The target is a phage tail protein from Oxalobacteraceae, possibly a single domain of it: MTQKYKVKVSNTVLVPVQGTLADSDGQAQPFKIVLVCERLAAKQLRTAFNTLNVVDIPQFLTPLIKGWREQDLVLEQDGTPAEFCSEALEALFNIAGIPQLVFNTYNAESAAKAKN

The starting design is a 94-residue minibinder: SKEEREIKELLATFVFGIFGYLNNEESMSDEEKAGYIDEIKENWKKLKAFKGSSISFDEAEKAIKLIINGKTYTIKDDENVEELKELAEILKKQ

In silico complex, binder last:
């Protein structure tokens, strides 16, 4: 029996990134982004970080991110949310604090959680 | 530089592709494995295009060793040592 899509489903994790950003009036506005990411084990993440010798979080995260389900921070000129592409993801990662927040959220969502 | 950025993007894709394979190969049919390995080969071809590239398996470290454009990288997964060795041998023939 051939399983057509089994590998891709078991290899992804949804990463809901939430927070606030100040608007043009200085008012904190909530945002939510749901990223579709490659799931790696903790040892594999440590190995990847060391292998790539990464000091640039956007560069590390970019190939892990396969798409987004929701995204309301990067907009087209007409104000509609941008579709996922490399340029839109680069724009997202240019927002201060976003790369670190994504990285922290990815690690939390990828880790097994103990009840201790 | 632009070249260093390109190498790092390709390298990240290559490394994450290998880990994706290793995490799922037990549940794959032989046909699914072959397709996944073909994708890893394609990613390696892009890296191999850079000067001074090589890949081997280091028996002492139990890890894949890469040289790309004069820099050395190590891919290690203690839970999948035999699979890493097999991948390195497949890719070395490319």
């Amino acid at each position: 029996m051939t399983q057509k899509y089994k590998v891709k489903v078991s290899n992804t994790v949804l990463v809901p990134v939430q927070g606030t950003l100040a608007d043009s009036d200085g008012q904190a506005q909530p945002f939510k982004i749901v990223l579709v990411c490659e799931r790696l084990a903790a040892k594999q993440l440590r190995t990847a970080f060391n292998t790539l010798n990464v000091v640039d979080i956007p560069q590390f995260l970019t190939p892990l991110i396969k798409g987004w389900r929701e995204q309301d921070l990067v907009l087209e000129q007409d104000g509609t949310p941008a579709e996922f592409c490399s340029e839109a993801l680069e724009a997202l990662f240019n927002i201060a604090g976003i790369p670190q927040l994504v990285f922290n959220t990815y690690n939390a969502e990828s880790a097994a959680k103990a009840k201790n | 530089s632009k070249e260093e950025r390109e190498i790092k993007e390709l390298l990240a894709t290559f490394v994450f592709g290998i880990f994706g394979y290793l995490n799922n190969e037990e549940s794959m049919s032989d046909e699914e494995k072959a397709g996944y390995i073909d994708e890893i080969k394609e990613n390696w071809k892009k890296l191999k295009a850079f000067k001074g590239s090589s890949i081997s398996f280091d028996e002492a470290e139990k890890a894949i060793k890469l040289i790309i454009n004069g820099k050395t990288y190590t891919i290690k997964d203690d839970e999948n040592v035999e699979e890493l060795k097999e991948l390195a041998e497949i890719l070395k023939k490319q």

The site is largely helical. Phe16, on the binder's first helix, sits in a hydrophobic patch formed by target Leu40, Ala48, Leu52, Phe60, Pro63 and Leu64. Nearby, the backbone of the binder's third strand hydrogen-bonds to target Thr47 and Thr51. All structures and binding outcomes here are computed, not measured.

## F19Y and G20L

Relative to the starting design, F19Y with G20L is predicted to reduce binding. Binder Phe19 originally rests against target Gln44 and Thr47, while Gly20 grazes target Glu38. The mutant cannot be placed reliably, so crowding by the larger side chains is only a guess. The starting design remains the current lead.

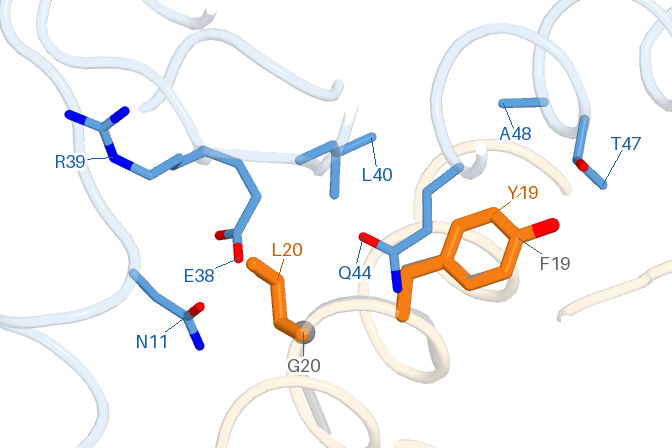
F19Y and G20L laid onto the earlier pose near target Glu38, Gln44 and Thr47, with old side chains gray, new ones orange and target residues blue. Dashes in these pictures mark polar contacts in a single prediction; only those that persist from model to model count as bonds in the text.

## E9R, E25K and K76P

The E9R, E25K, K76P mutant shows better predicted binding and becomes the current lead. Proline has no backbone NH, and binder Pro76 packs against target Thr47 where lysine made a backbone hydrogen bond. Binder Arg9 brushes target Pro63, and Lys25 makes no lasting contact. As the pose shifts, binder Lys8 bonds to the backbone of target Leu52 and Asp77 releases target Gln44. No single mutation can take the credit.

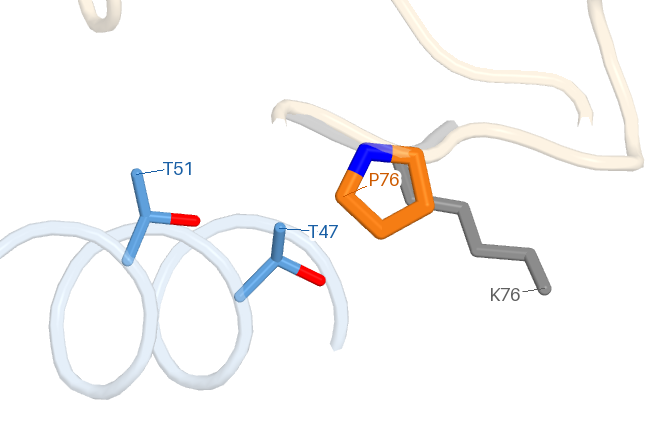
K76P beside target Thr47 and Thr51.

## V15W and Y36W

With V15W and Y36W, predicted affinity falls sharply. In the current lead, Val15 lies against target Ala48 and Tyr36 skims target Asn11. Tryptophan may be too bulky at either position, but the mutant has no trustworthy pose to confirm that. Neither mutation is kept.

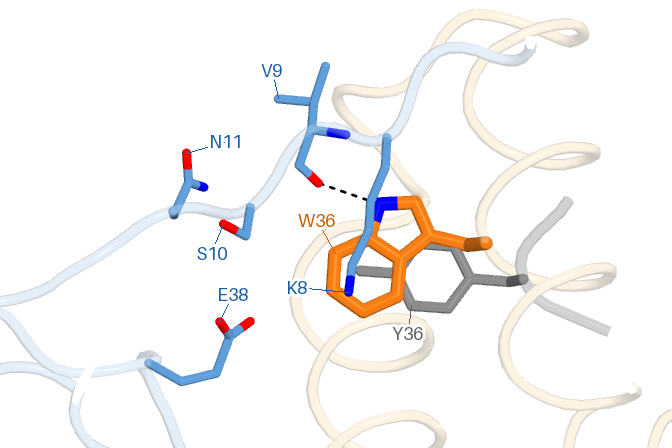
Y36W with target Ser10, Asn11 and Glu38.

## N24F, E31Q and Y36S

Next come N24F, E31Q and Y36S, and predicted affinity worsens. Binder Phe24 still leans on target Asn11, but its ring cannot make asparagine's hydrogen bond, a plausible cost. Binder Gln31 and Ser36 have no stable partners, and Val15 loses its packing against target Ala48. The current lead stands.

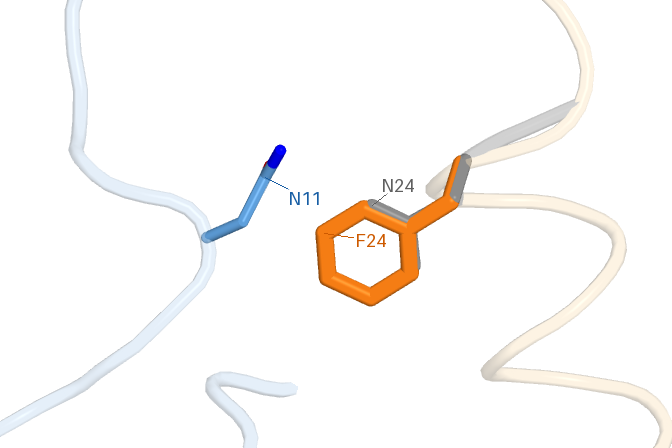
N24F beside target Asn11, with the old binder laid onto the new pose.

## F16L and Y36R

F16L with Y36R is a predicted gain for binding, and both carry forward. Binder Leu16 keeps target Phe60, Pro63 and Leu64 but gives up Leu40 and Ala48. On the binder's second helix, Arg36 forms a salt bridge with target Glu38, despite the like charge of target Lys66 nearby.

The pose shifts, adding hydrogen bonds from binder Asn24 to target Glu38 and between binder Phe19 and target Gln44 through the backbone. Binder Lys8 and Asn23 lose their bonds to target Leu52 and Gln44. Engaging the target's glutamate may outweigh those losses.

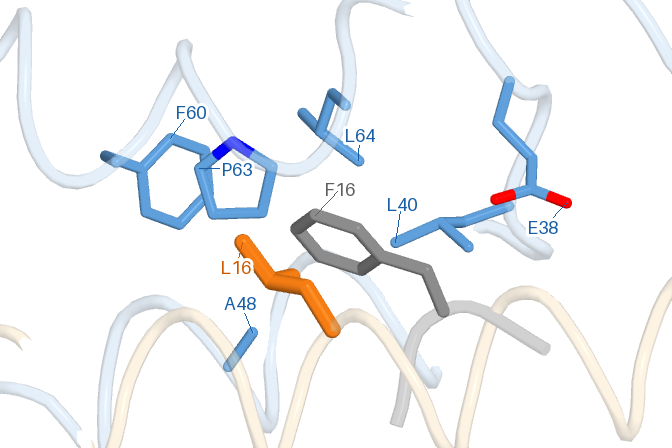
F16L among target Leu40, Ala48, Phe60, Pro63 and Leu64.

## L16V and N24W

The predicted effect of L16V with N24W is to weaken binding. The shorter binder Val16 no longer reaches target Phe60. Binder Trp24 spreads over target Ser10, Asn11, Glu38 and Arg39 but forfeits the hydrogen bond to Glu38. Binder Asp77's bond to target Gln44, present again in the current lead, also goes. The broader packing apparently cannot compensate, and the pair is dropped.

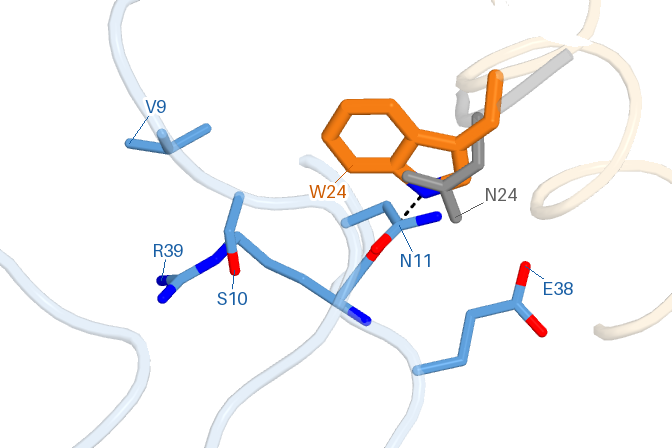
N24W with target Ser10, Asn11, Glu38 and Arg39.

## T13S, N24Y and E83T

The T13S, N24Y, E83T mutant shows much poorer predicted binding and is discarded. Binder positions 13 and 83 have at most glancing contacts before and after. Binder Tyr24 bonds to the target backbone at Asn11 and Arg39 but loses Glu38, while target Gln44 trades its bonds with binder Phe19 and Asp77 for one with Asn23. An aromatic ring again seems a poor match for this polar spot.

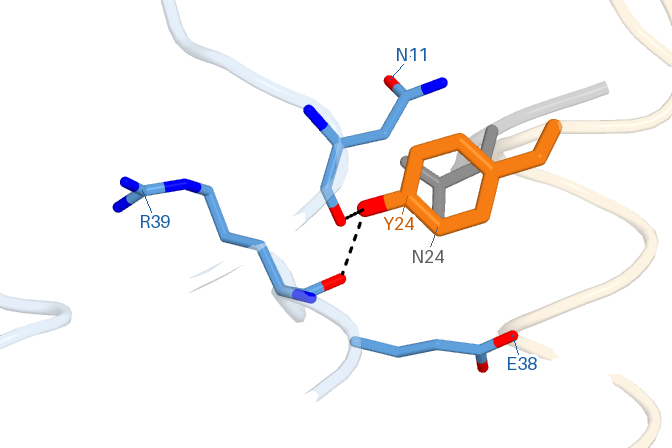
N24Y with target Asn11, Glu38 and Arg39.

## A12F and R36Y

With A12F and R36Y, modelled affinity drops steeply, so neither is kept. Where alanine made only light contact, binder Phe12 presses against target Ala48, Leu52, Val54, Phe60 and Pro63. Binder Tyr36, however, gives up the salt bridge to target Glu38. That loss may be responsible, or the new ring may disturb how the first helix sits.

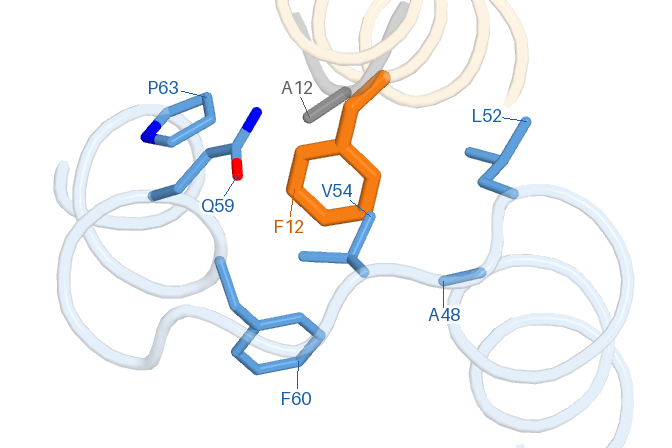
A12F among target Ala48, Leu52, Val54, Phe60 and Pro63.

## K8N

K8N is a gain for predicted binding and joins the current lead. It removes a positive charge from the binder's first helix, but lysine and asparagine both only graze target Gln59. The contacts do not explain this result.

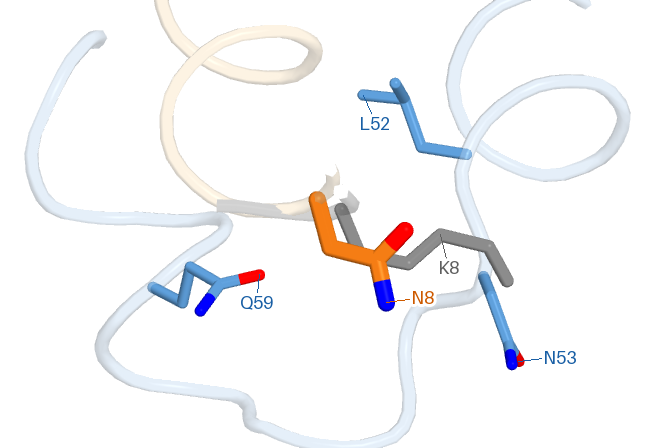
K8N near target Leu52, Asn53 and Gln59.

## F19A and N23S

Next are F19A and N23S, and predicted affinity improves, so both are kept. Binder Ala19 still packs against target Leu40 and Gln44, though it loses Thr47 and the backbone bond with Gln44. Binder Ser23 nestles against target Leu40 and Ala41, bonding to the backbone of Ala41 instead of Arg39.

Binder Val15 now meets target Ala48 and Thr51, and Leu22 meets target Gln44, while binder Arg9 and Tyr73 loosen their hold. Smaller side chains may let the helix settle more snugly.

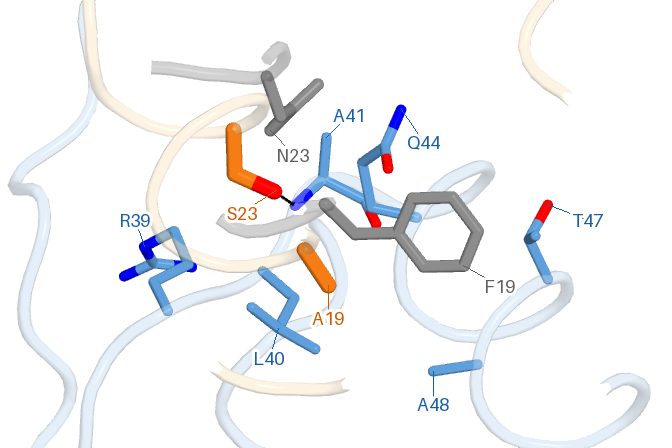
F19A and N23S with target Leu40, Ala41, Gln44 and Thr47.

## Y73T

What Y73T does to predicted binding is reduce it, and tyrosine stays. Binder Tyr73 only brushes target Thr51, yet with threonine the pose shifts. Binder Thr74, Pro76 and Asp77 lose their contacts with target Thr51, Thr47 and Gln44 respectively, although the first helix gains packing against target Leu52. The ring may help position the third strand.

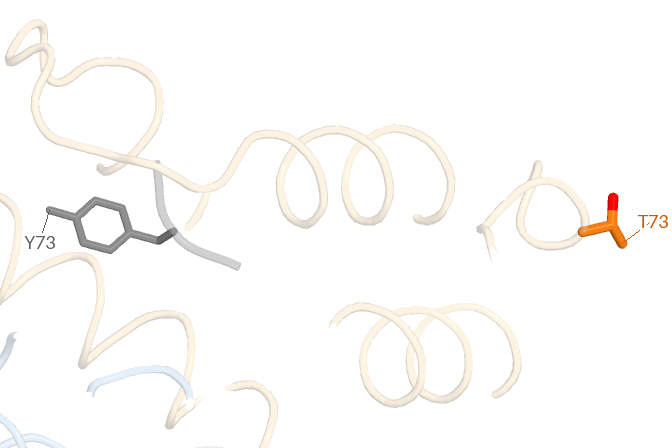
Y73T, with the old binder laid onto the new pose and no target residue close enough to draw.

## S23A and E82R

The S23A, E82R mutant shows poorer computed binding and is set aside. Lacking a hydroxyl, binder Ala23 loses the bond to the backbone of target Ala41, and binder Leu22 slips off target Gln44. Binder position 82 loses only a faint contact with target Met1, so the serine is the likelier cause.

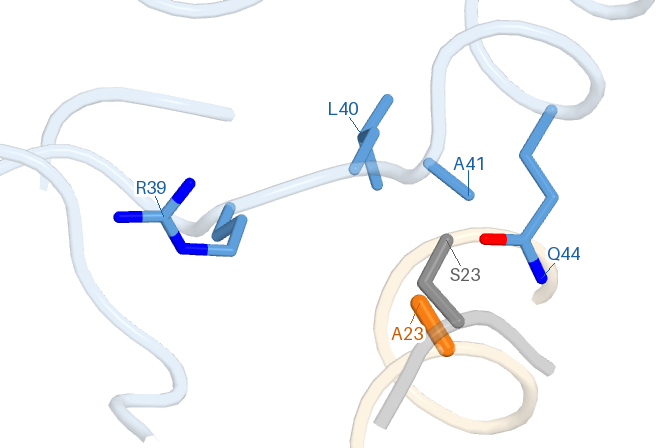
S23A with target Arg39, Leu40, Ala41 and Gln44.

## R9E, S23D and E26P

With R9E, S23D and E26P, expected affinity falls, leaving the current lead in place. Binder Glu9 packs against target Gln59, and Asp23 preserves the bond to target Ala41. However, binder Pro26 loses glutamate's contact with target Gln3, and Leu22 leaves target Gln44. Proline may strain the helix, or aspartate may fit less well than serine.

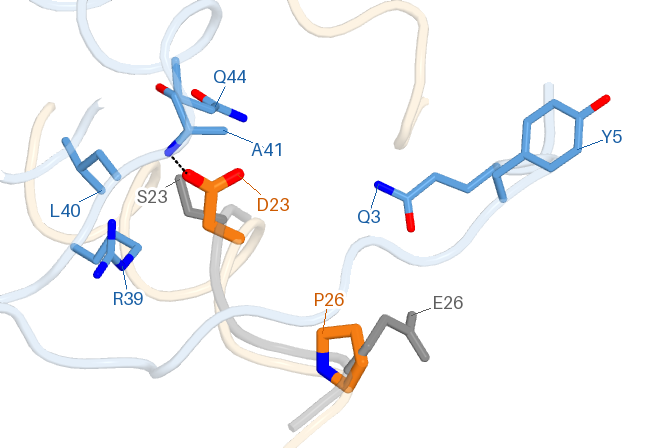
S23D and E26P with target Gln3, Ala41 and Gln44.

## V81A

V81A is next, and predicted affinity is roughly maintained. Shortening this side chain on the binder's third helix removes only a marginal contact with target Met1. A salt bridge appears between binder Asp77 and target Lys43 without evident benefit, and valine stays.

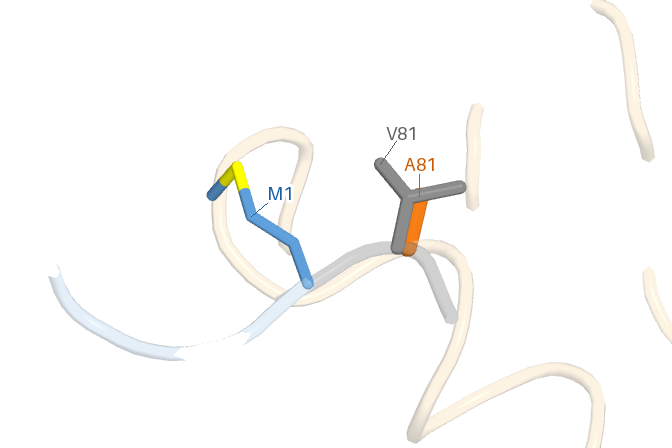
V81A near target Met1.

## D78F

D78F is predicted to be about neutral for binding and is not adopted. The binder's loop loses the salt bridge from Asp78 to target Lys43, and phenylalanine finds no lasting partner. New packing of the first helix against target Leu52 and Val55 may compensate, or the bridge may contribute little.

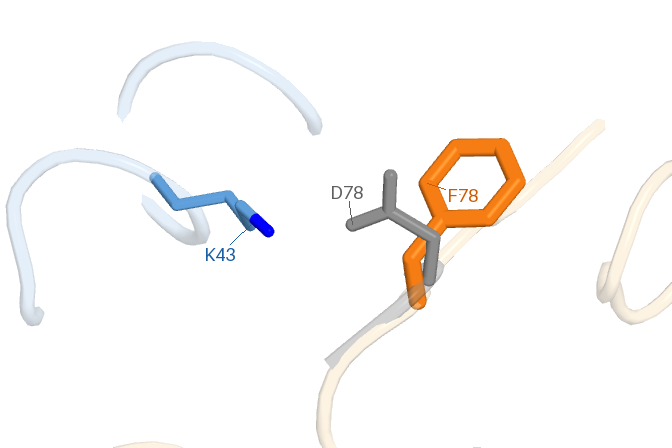
D78F near target Lys43.

## E61G and N80M

E61G with N80M does essentially nothing to predicted binding, and the current lead is unchanged. Both sit in binder loops. Position 61 has no stable target contact either way, while Met80 grazes target Gln44 as asparagine did but no longer Met1. Binder Asp77 again pairs with target Lys43 to no clear effect.

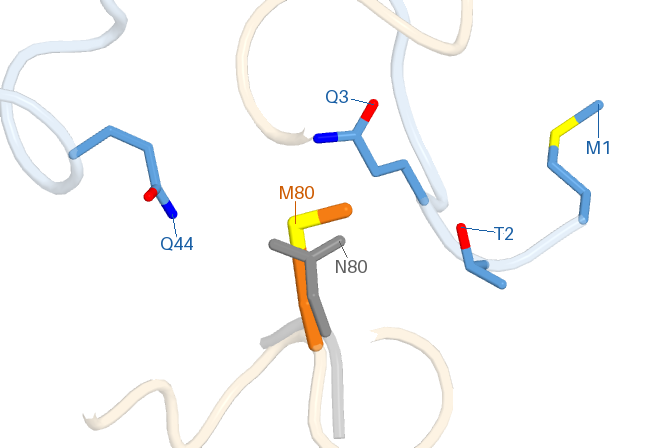
N80M with target Met1, Thr2, Gln3 and Gln44.

## The final design and its interface

The best design is the lead established by F19A and N23S, which also carries K8N, E9R, F16L, E25K, Y36R and K76P. It is predicted to bind far better than the start, with a confidently modelled interface.

Its sequence is: SKEEREINRLLATFVLGIAGYLSNKESMSDEEKAGRIDEIKENWKKLKAFKGSSISFDEAEKAIKLIINGKTYTIPDDENVEELKELAEILKKQ

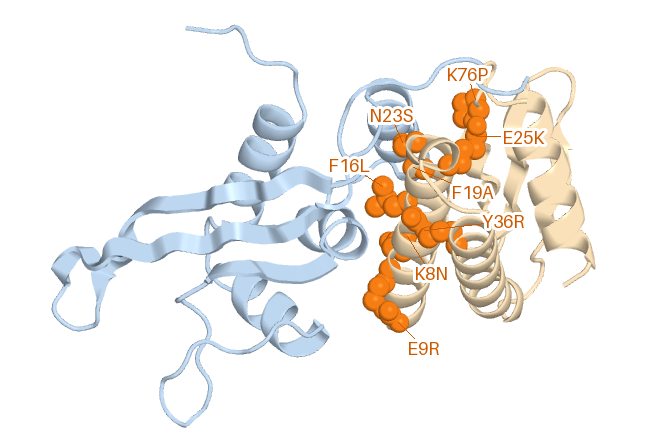
The final complex, with the target pale blue, the binder pale orange and side chains that differ from the start as orange spheres.

The predictions favor a binder helix with moderate hydrophobic side chains: Val15 against target Ala48, Thr51 and Leu52, and Leu16 against target Ala48, Phe60, Pro63 and Leu64. Further along they favor small residues, Ala19 and Ser23, with the serine bonding to the backbone of target Ala41. Target Glu38 appears to want polar partners, a hydrogen bond from binder Asn24 and a positive charge from Arg36. Binder Thr74, Pro76 and Asp77 hold target Thr51, Thr47 and Gln44, apparently supported by binder Tyr73.

Most of these preferences are inferred from mutations made together. With that caveat, the predictions argue against aromatic residues at binder position 24, extra bulk at 12, 15, 19 or 20, shrinking Leu16 or Tyr73, and replacing Ser23 or Arg36.